The target is a putative DNA-binding protein from Rhodococcus pyridinivorans.

Target sequence: MSCILSNMGPRDEGKAWQAKWAKAVGDRIQAIRKARNVTVLGLSKRCTELGYPIPRSTLTNLETGRKETIVVQEITVIAEALDVSAVELLFPGLPDGEVEYLPGRTARAMDALKNFTGEDKQGRGQRNRFLAMMRAIEQARLDLEVRERTSSDTAGTRNFIESARGALIDAGYTVVGPPPQIEIEAFRTTILDESDNDDE

Starting design, a small helical binder: SDLEEQLDELFDEFQRAYKEYKEAVDNNSRRSDDDSDDSDDSDDSDILEEVLERFSKAFKAFFKILKLWLKDR

The structures described here are models, and whether an edit strengthens, weakens or preserves binding is likewise a computed judgement, with nothing measured at the bench.

The first mutant takes the starting design as the working design and carries one edit, Tyr18→Phe, in the binder's first helix. With Tyr18→Phe in place, binding is predicted to stay level. Tyr18 lies against the target's Arg135, Ala136 and Gln139, and Phe18 rests on the same three residues. The tyrosine hydroxyl makes no recorded hydrogen bond, so losing it probably costs little. Further along, the binder's Trp69 picks up the target's Gln126 while Leu70 lets go of Phe130. The edit is not carried forward, and position 18 stays tyrosine.

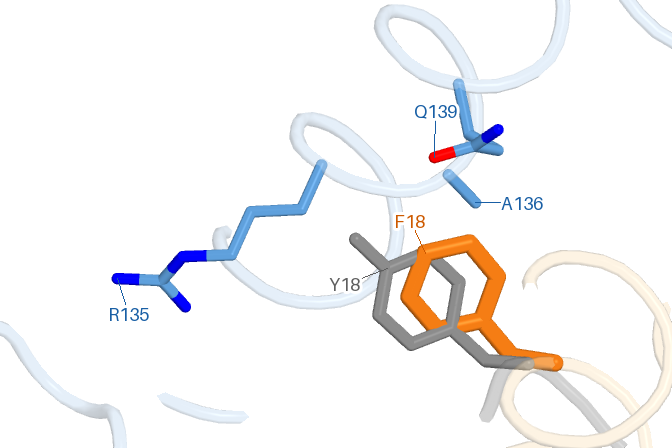
Close-up of Tyr18→Phe, with the old side chain in gray, the new one in orange and the target's Arg135, Ala136 and Gln139 in blue. Throughout, dashed lines are the polar contacts of just the one model drawn; only those that persist from model to model count as bonds in the text.

The next mutant changes Val25→Phe, near the end of the first helix. Val25→Phe in the binder, compared with the working design, is predicted to produce tighter binding, by a plain margin. Val25 sits against the target's Gln139 and Asp143. Phe25 keeps Asp143, gives up Gln139 and reaches Leu142 and Val146. A larger, nonpolar ring probably suits this spot because it can cover two greasy target side chains that valine does not contact. The binder's Phe14 also gains contact with Met133. This edit is carried forward, so the working design now has Phe25.

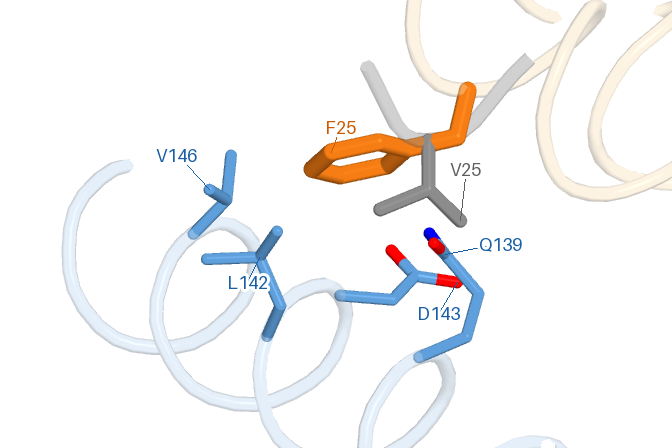
Close-up of Val25→Phe beside the target's Gln139, Leu142, Asp143 and Val146.

Two edits come together in the next mutant: Glu4→Gln in the first helix and Phe55→Tyr in the second. For this mutant, we'd expect binding to be far weaker than the working design's. Glu4 has no steady contact with the target, whereas Phe55 lies against Ala136 and Phe160. The model does not settle on a reliable pose for the mutant, so there are no new contacts to compare. Tyrosine adds a polar hydroxyl to a side chain whose neighbors are nonpolar, which may be part of the trouble, but the pair is never separated and neither edit can be blamed alone. Both are dropped.

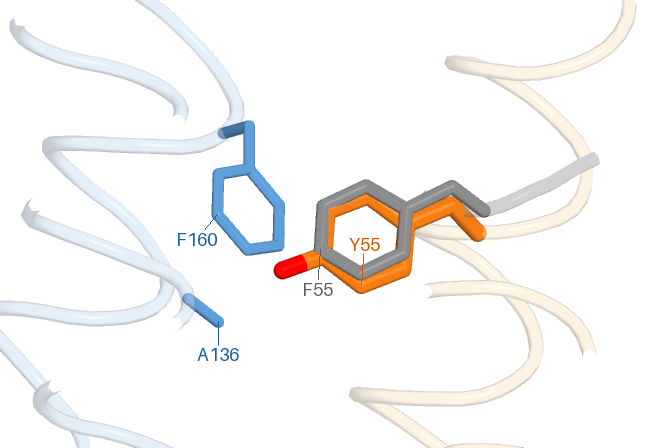
Close-up of Phe55→Tyr beside the target's Ala136 and Phe160.

The following mutant pairs Tyr21→His with Phe25→Tyr, both in the first helix. With the two edits in place, binding is predicted to fall a long way. In the working design, Tyr21 touches Gln139, Ala140 and Asp143 and hydrogen-bonds to Asp143, while Phe25 covers Leu142, Asp143 and Val146. The mutant's complex is not modelled with confidence, so the fate of those contacts is unknown. Both edits make an aromatic side chain smaller or more polar, and a loss of nonpolar coverage is a plausible cause, though the two effects cannot be told apart. The working design keeps Tyr21 and Phe25.

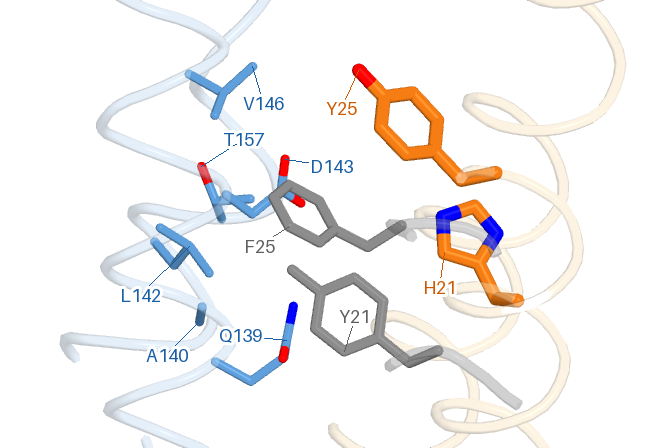
Close-up of Tyr21→His and Phe25→Tyr, with the mutant laid onto the earlier design's pose, near the target's Gln139, Ala140, Leu142, Asp143, Val146 and Thr157.

Next, Phe25→Tyr is combined with Phe55→Ala in the second helix. The pair in the binder, compared with the working design, is predicted to produce looser binding. Tyr25 stays near Asp143 and touches Arg147, but it loses Leu142 and Val146. Ala55 still meets Phe160 but no longer reaches Ala136. The binder also shifts on the target: Leu7 trades Arg129 for Gln126, Phe11 gains Met133, Phe14 exchanges Ala132 for Phe160, and Tyr21 loses Gln139. The likeliest reading is that nonpolar contact is lost at both edited positions, with the shift recovering only some of it. How the cost divides between them is unclear, and neither edit is kept.

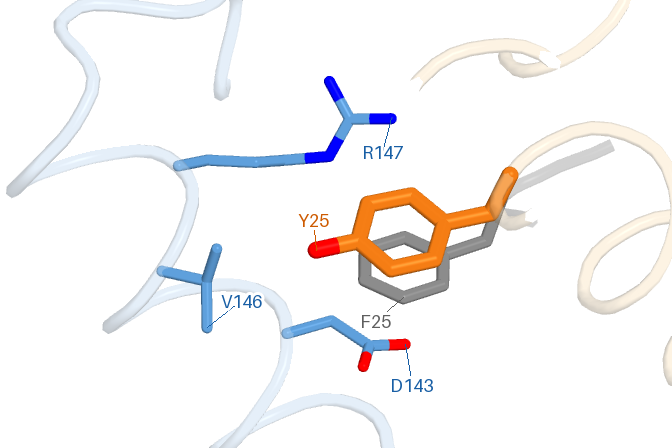
Close-up of Phe25→Tyr, with the old binder laid onto the new pose, near the target's Asp143, Val146 and Arg147.

The next mutant carries a single edit in the second helix, Glu49→Arg. For the Glu49→Arg mutant, we'd expect binding to be far weaker than the working design's. Glu49 forms a salt bridge with the target's Arg147, and Arg49 has no steady contact with the target at all. The simplest inference is charge: the edit replaces an attraction between opposite charges with a repulsion between like ones. Because this edit is tested alone, the predicted loss belongs to position 49. Glu49 stays.

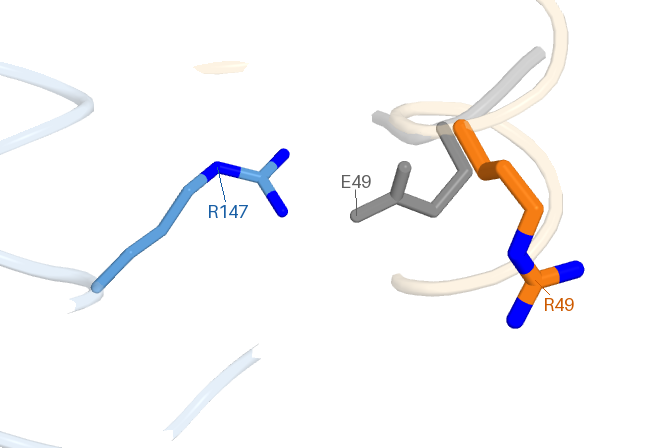
Close-up of Glu49→Arg beside the target's Arg147.

Ser56→Ala and Phe62→Tyr, both in the second helix, make up the next mutant. With both in place, binding is predicted to drop far below the working design's. The contacts do not account for so large a drop. Residue 56 only grazes Phe160, as serine or as alanine, and residue 62 lies against Arg129 and Met133 both before and after. The one recorded loss is elsewhere, where the binder's Phe59 gives up Ser163. The added hydroxyl at position 62 may sit poorly beside Met133, but this mutant cannot separate that from the change at 56. Neither edit is carried forward.

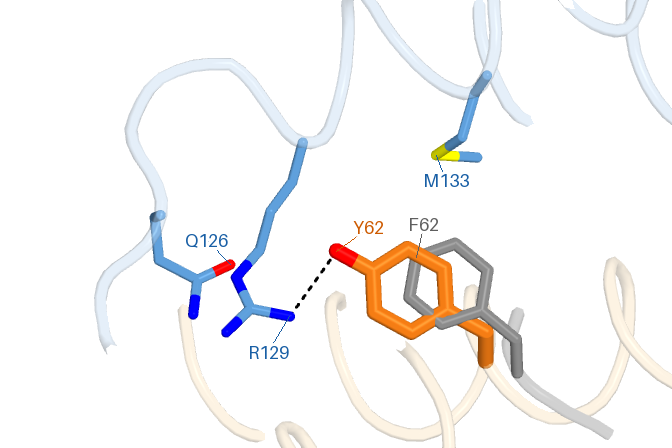
Close-up of Phe62→Tyr near the target's Gln126, Arg129 and Met133.

The next mutant joins Asp12→Glu with Phe25→His, both in the first helix. The two edits in the binder, compared with the working design, are predicted to produce much looser binding. Asp12 has no steady partner in the working design at this point, while Phe25 covers Leu142, Asp143 and Val146. No dependable pose emerges for the mutant, so its contacts cannot be read. Histidine is smaller and more polar than phenylalanine, which makes it a doubtful cover for Leu142 and Val146, but a contribution from Glu12 cannot be excluded. Asp12 and Phe25 remain.

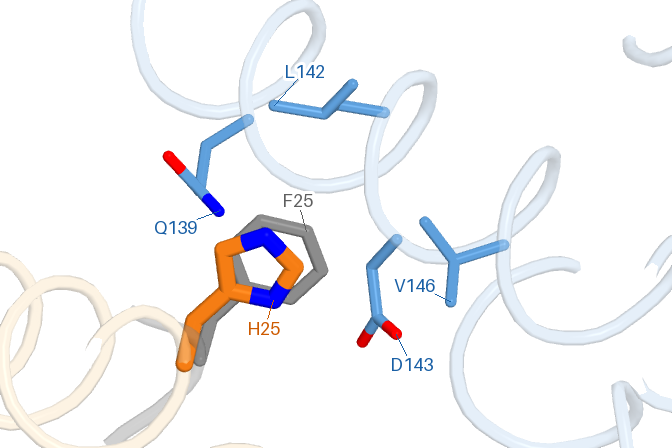
Close-up of Phe25→His, with the mutant laid onto the earlier design's pose, near the target's Gln139, Leu142, Asp143 and Val146.

Leu66→Glu, toward the end of the second helix, is the only edit in the next mutant. For the Leu66→Glu mutant, we'd expect binding to be far weaker than the working design's. Leu66 rests against the target's Phe130, while Glu66 leaves that ring and hydrogen-bonds to Tyr173. The whole binder moves as well. Lys22 gains a salt bridge with Asp143, Phe25 touches Arg147 but loses Leu142, Phe59 gains Ile137, Leu7 loses Arg129 and Tyr21 loses Gln139. A charged side chain is probably a poor match for a site beside a phenylalanine, and the new polar contacts do not seem to repay the change. Leu66 is retained.

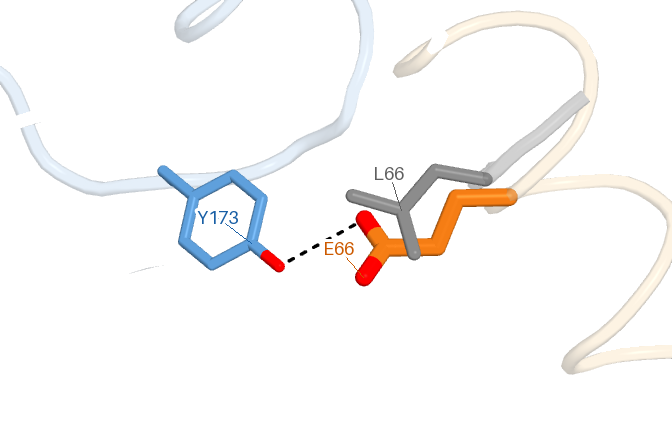
Close-up of Leu66→Glu, with the old binder laid onto the new pose, near the target's Tyr173.

The next mutant makes one edit in the first helix, Phe11→Gln. With Phe11→Gln in place, binding is predicted to fall sharply. Phe11 lies on Arg129 and Ala132 of the target. The model gives no trustworthy placement for the glutamine version, so nothing can be said about what Gln11 touches. Exchanging a nonpolar ring for a polar amide probably removes hydrophobic contact that the first helix relies on. With no second edit to share the blame, the predicted loss is tied to position 11, and Phe11 stays.

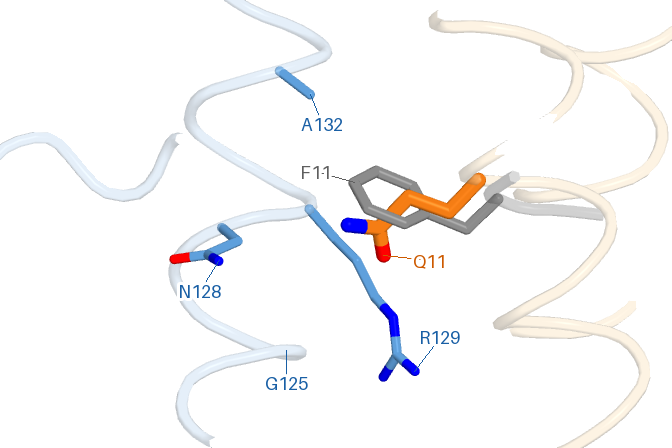
Close-up of Phe11→Gln, with the mutant laid onto the earlier design's pose, near the target's Gly125, Asn128, Arg129 and Ala132.

Glu4→Asp and Tyr21→Phe are tried together next, both in the first helix. This pair in the binder, compared with the working design, is predicted to produce far looser binding. Glu4 has no steady target contact, but Tyr21 touches Gln139, Ala140 and Asp143 and hydrogen-bonds to Asp143. The mutant's pose is too uncertain to yield contacts. Phenylalanine keeps the ring but lacks the hydroxyl, so losing the hydrogen bond to Asp143 is a reasonable suspect, short of proof while Asp4 is also present. Both edits are set aside.

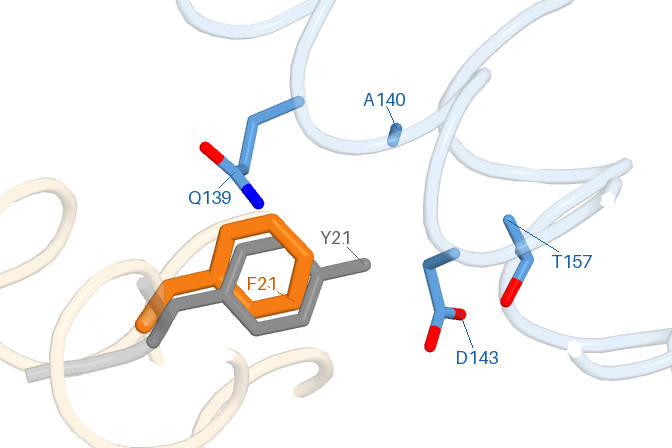
Close-up of Tyr21→Phe near the target's Gln139, Ala140, Asp143 and Thr157.

The next mutant combines Lys22→Gln in the first helix with Leu48→Ala near the start of the second. For this mutant, we'd expect binding to be much weaker than the working design's. Lys22 lies along the target's Gln139, and Leu48 makes only marginal contact with Asp143 and Arg147. Those modest contacts do not explain the size of the predicted loss, and the mutant's own pose is too unsure to help. Gln22 removes a positive charge and Ala48 removes nonpolar bulk, but which of these matters is left open. Lys22 and Leu48 both stay.

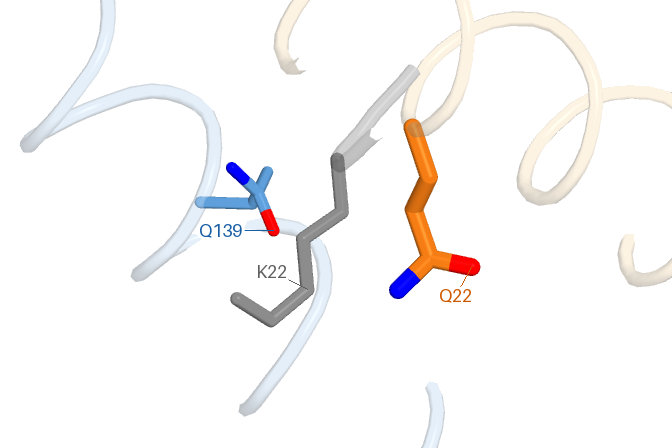
Close-up of Lys22→Gln beside the target's Gln139.

Tyr18→Phe returns in the next mutant, this time with Leu66→Phe in the second helix. With both edits in place, binding is predicted to rise, again by a plain margin. Phe18 keeps tyrosine's contacts with Arg135, Ala136 and Gln139. Phe66 holds on to Phe130 and adds Arg129 and Met133, which leucine does not reach. Nearby, the binder's Phe63 gains Met133 and Leu70 gains Gln126, while Phe14 loses Met133. The broader reach of the ring at 66 is a likely contributor, since Tyr18→Phe alone was predicted neutral on the starting design, but Leu66→Phe is never tested by itself. Both edits are carried forward, joining Phe25 in the working design.

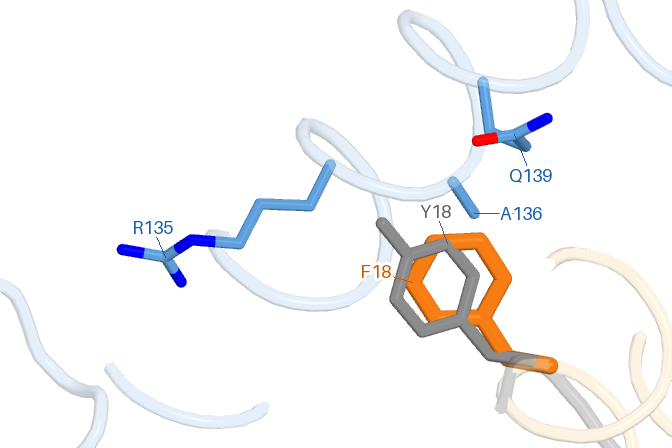
Close-up of Tyr18→Phe beside the target's Arg135, Ala136 and Gln139.

The next mutant has one edit in the second helix, Lys60→Glu. Lys60→Glu in the binder, compared with the working design, is predicted to produce equivalent binding. Lys60 has no steady contact with the target, whereas Glu60 hydrogen-bonds to Ser163. One added polar contact evidently does not shift the prediction, perhaps because this position contributes little either way. Lys60 is kept.

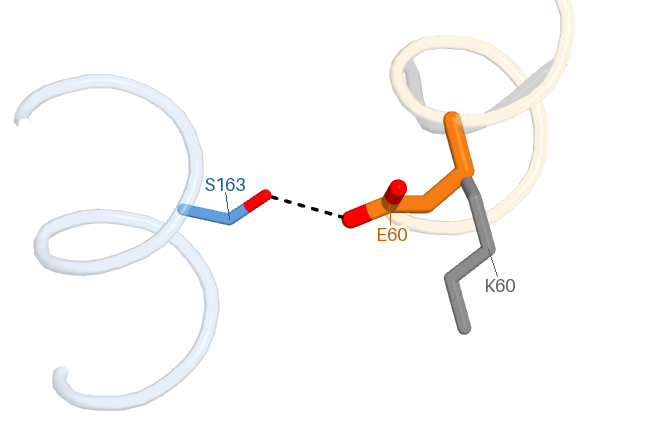
Close-up of Lys60→Glu beside the target's Ser163.

Phe59→Val and Phe63→Arg, one helical turn apart in the second helix, form the next mutant. For this pair, we'd expect binding to be far weaker than the working design's. Val59 keeps Phe160, Ser163 and Ala164 but loses Met133. Arg63 also leaves Met133, though it still touches Ala167 and gains Gly166 and Asp170, with a salt bridge to Asp170 and a hydrogen bond to the backbone of Gly166. Around them, Phe14 gains Met133, Leu52 gains Phe160 and Lys60 gains Ser163, while Asp12 loses its salt bridge with Arg124 and Phe66 loses Arg129 and Met133. The new polar contacts probably fail to make up for the lost aromatic cover, though the share due to each edit is unknown. Both phenylalanines stay.

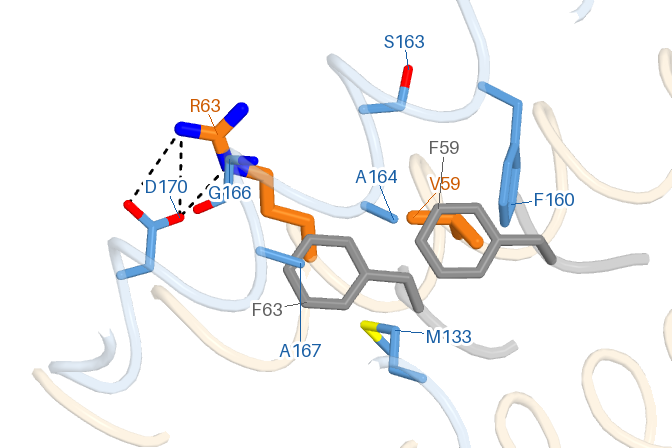
Close-up of Phe59→Val and Phe63→Arg near the target's Met133, Phe160, Ser163, Ala164, Gly166, Ala167 and Asp170.

The next mutant tests Phe62→Tyr on its own. With Phe62→Tyr in place, binding is predicted to fall. Phe62 lies against Arg129 and Met133. Tyr62 keeps Met133 and hydrogen-bonds to the backbone of Arg129, but no longer rests against that residue's side chain. The hydroxyl finds a partner, yet the exchange appears unfavorable, perhaps because a purely nonpolar ring fits better here. This result isolates the position, which the earlier pairing with Ser56→Ala could not do. Phe62 remains.

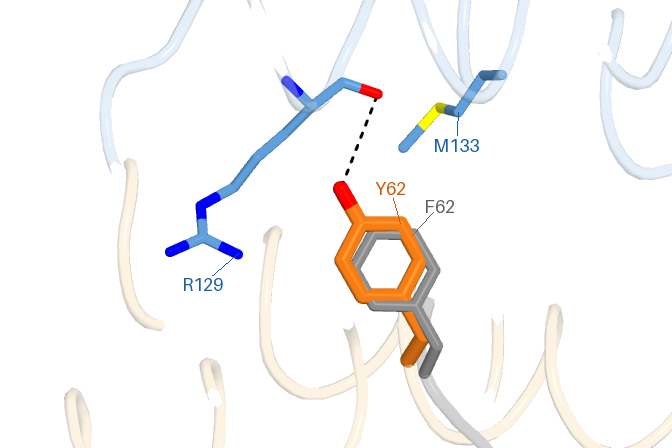
Close-up of Phe62→Tyr beside the target's Arg129 and Met133.

The last mutant pairs Phe18→Met in the first helix with Glu49→Gln in the second. The two edits in the binder, compared with the working design, are predicted to produce far looser binding. Met18 keeps Ala136 and Gln139 but loses Arg135. Gln49 has only a faint brush with Arg147 and Gly156 in place of the salt bridge. Glutamine carries no charge, so losing the attraction to Arg147 is a likely part of the cost, with the loss of the ring at 18 possibly adding to it. Neither edit is kept.

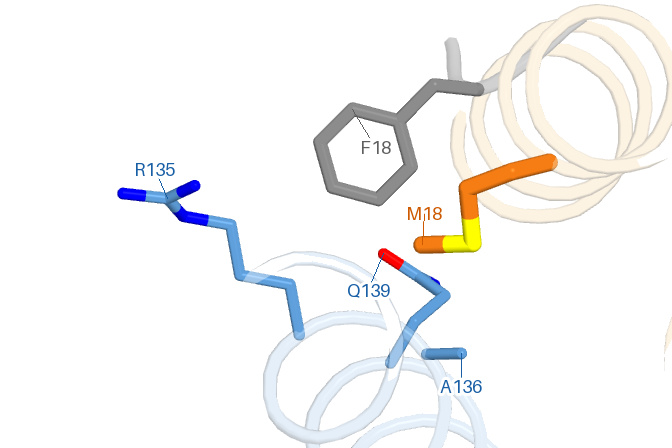
Close-up of Phe18→Met near the target's Arg135, Ala136 and Gln139.

The best design overall is therefore the one carrying Tyr18→Phe, Val25→Phe and Leu66→Phe, and it is predicted to bind far more strongly than the starting design.

Final design: SDLEEQLDELFDEFQRAFKEYKEAFDNNSRRSDDDSDDSDDSDDSDILEEVLERFSKAFKAFFKIFKLWLKDR

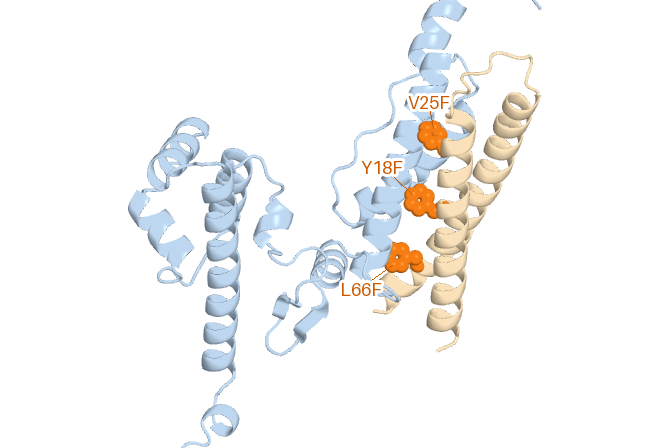
The whole final complex, with the target in pale blue, the binder in pale orange and the side chains that differ from the start shown as orange spheres.

What this target wants, as far as the predictions go, is a pair of helices that lay a broad nonpolar face on its own helices and place a few charges at the edges. In the first helix, the predictions favor phenylalanine at 11, against Arg129 and Ala132, and at 25, against Leu142 and Val146. Phenylalanine beats valine at 25, while the mutants with tyrosine or histidine there all do worse, though always with a second edit present. Position 18 accepts tyrosine or phenylalanine. Tyr21 is best left alone, since both mutants that change it are predicted to lose heavily, again in company.

In the second helix, phenylalanines at 55, 59, 62, 63 and 66 cover a patch that includes Met133, Ala136, Phe160 and Ala167, with Phe130 beneath 66. The evidence is clearest at 62, where tyrosine alone is worse, and at 66, where glutamate alone is far worse. At 55, 59 and 63 it comes only from paired edits. Glu49 should keep its negative charge opposite Arg147: arginine alone is heavily penalized, and glutamine does badly alongside another edit.

The main things to avoid are charged or polar side chains in the nonpolar patch, even when they find a new hydrogen bond or salt bridge, and positive charge facing Arg147. Position 60 looks tolerant of either charge. Lys22 and Leu48 deserve caution, because changing them together is predicted to be costly for reasons the contacts do not show.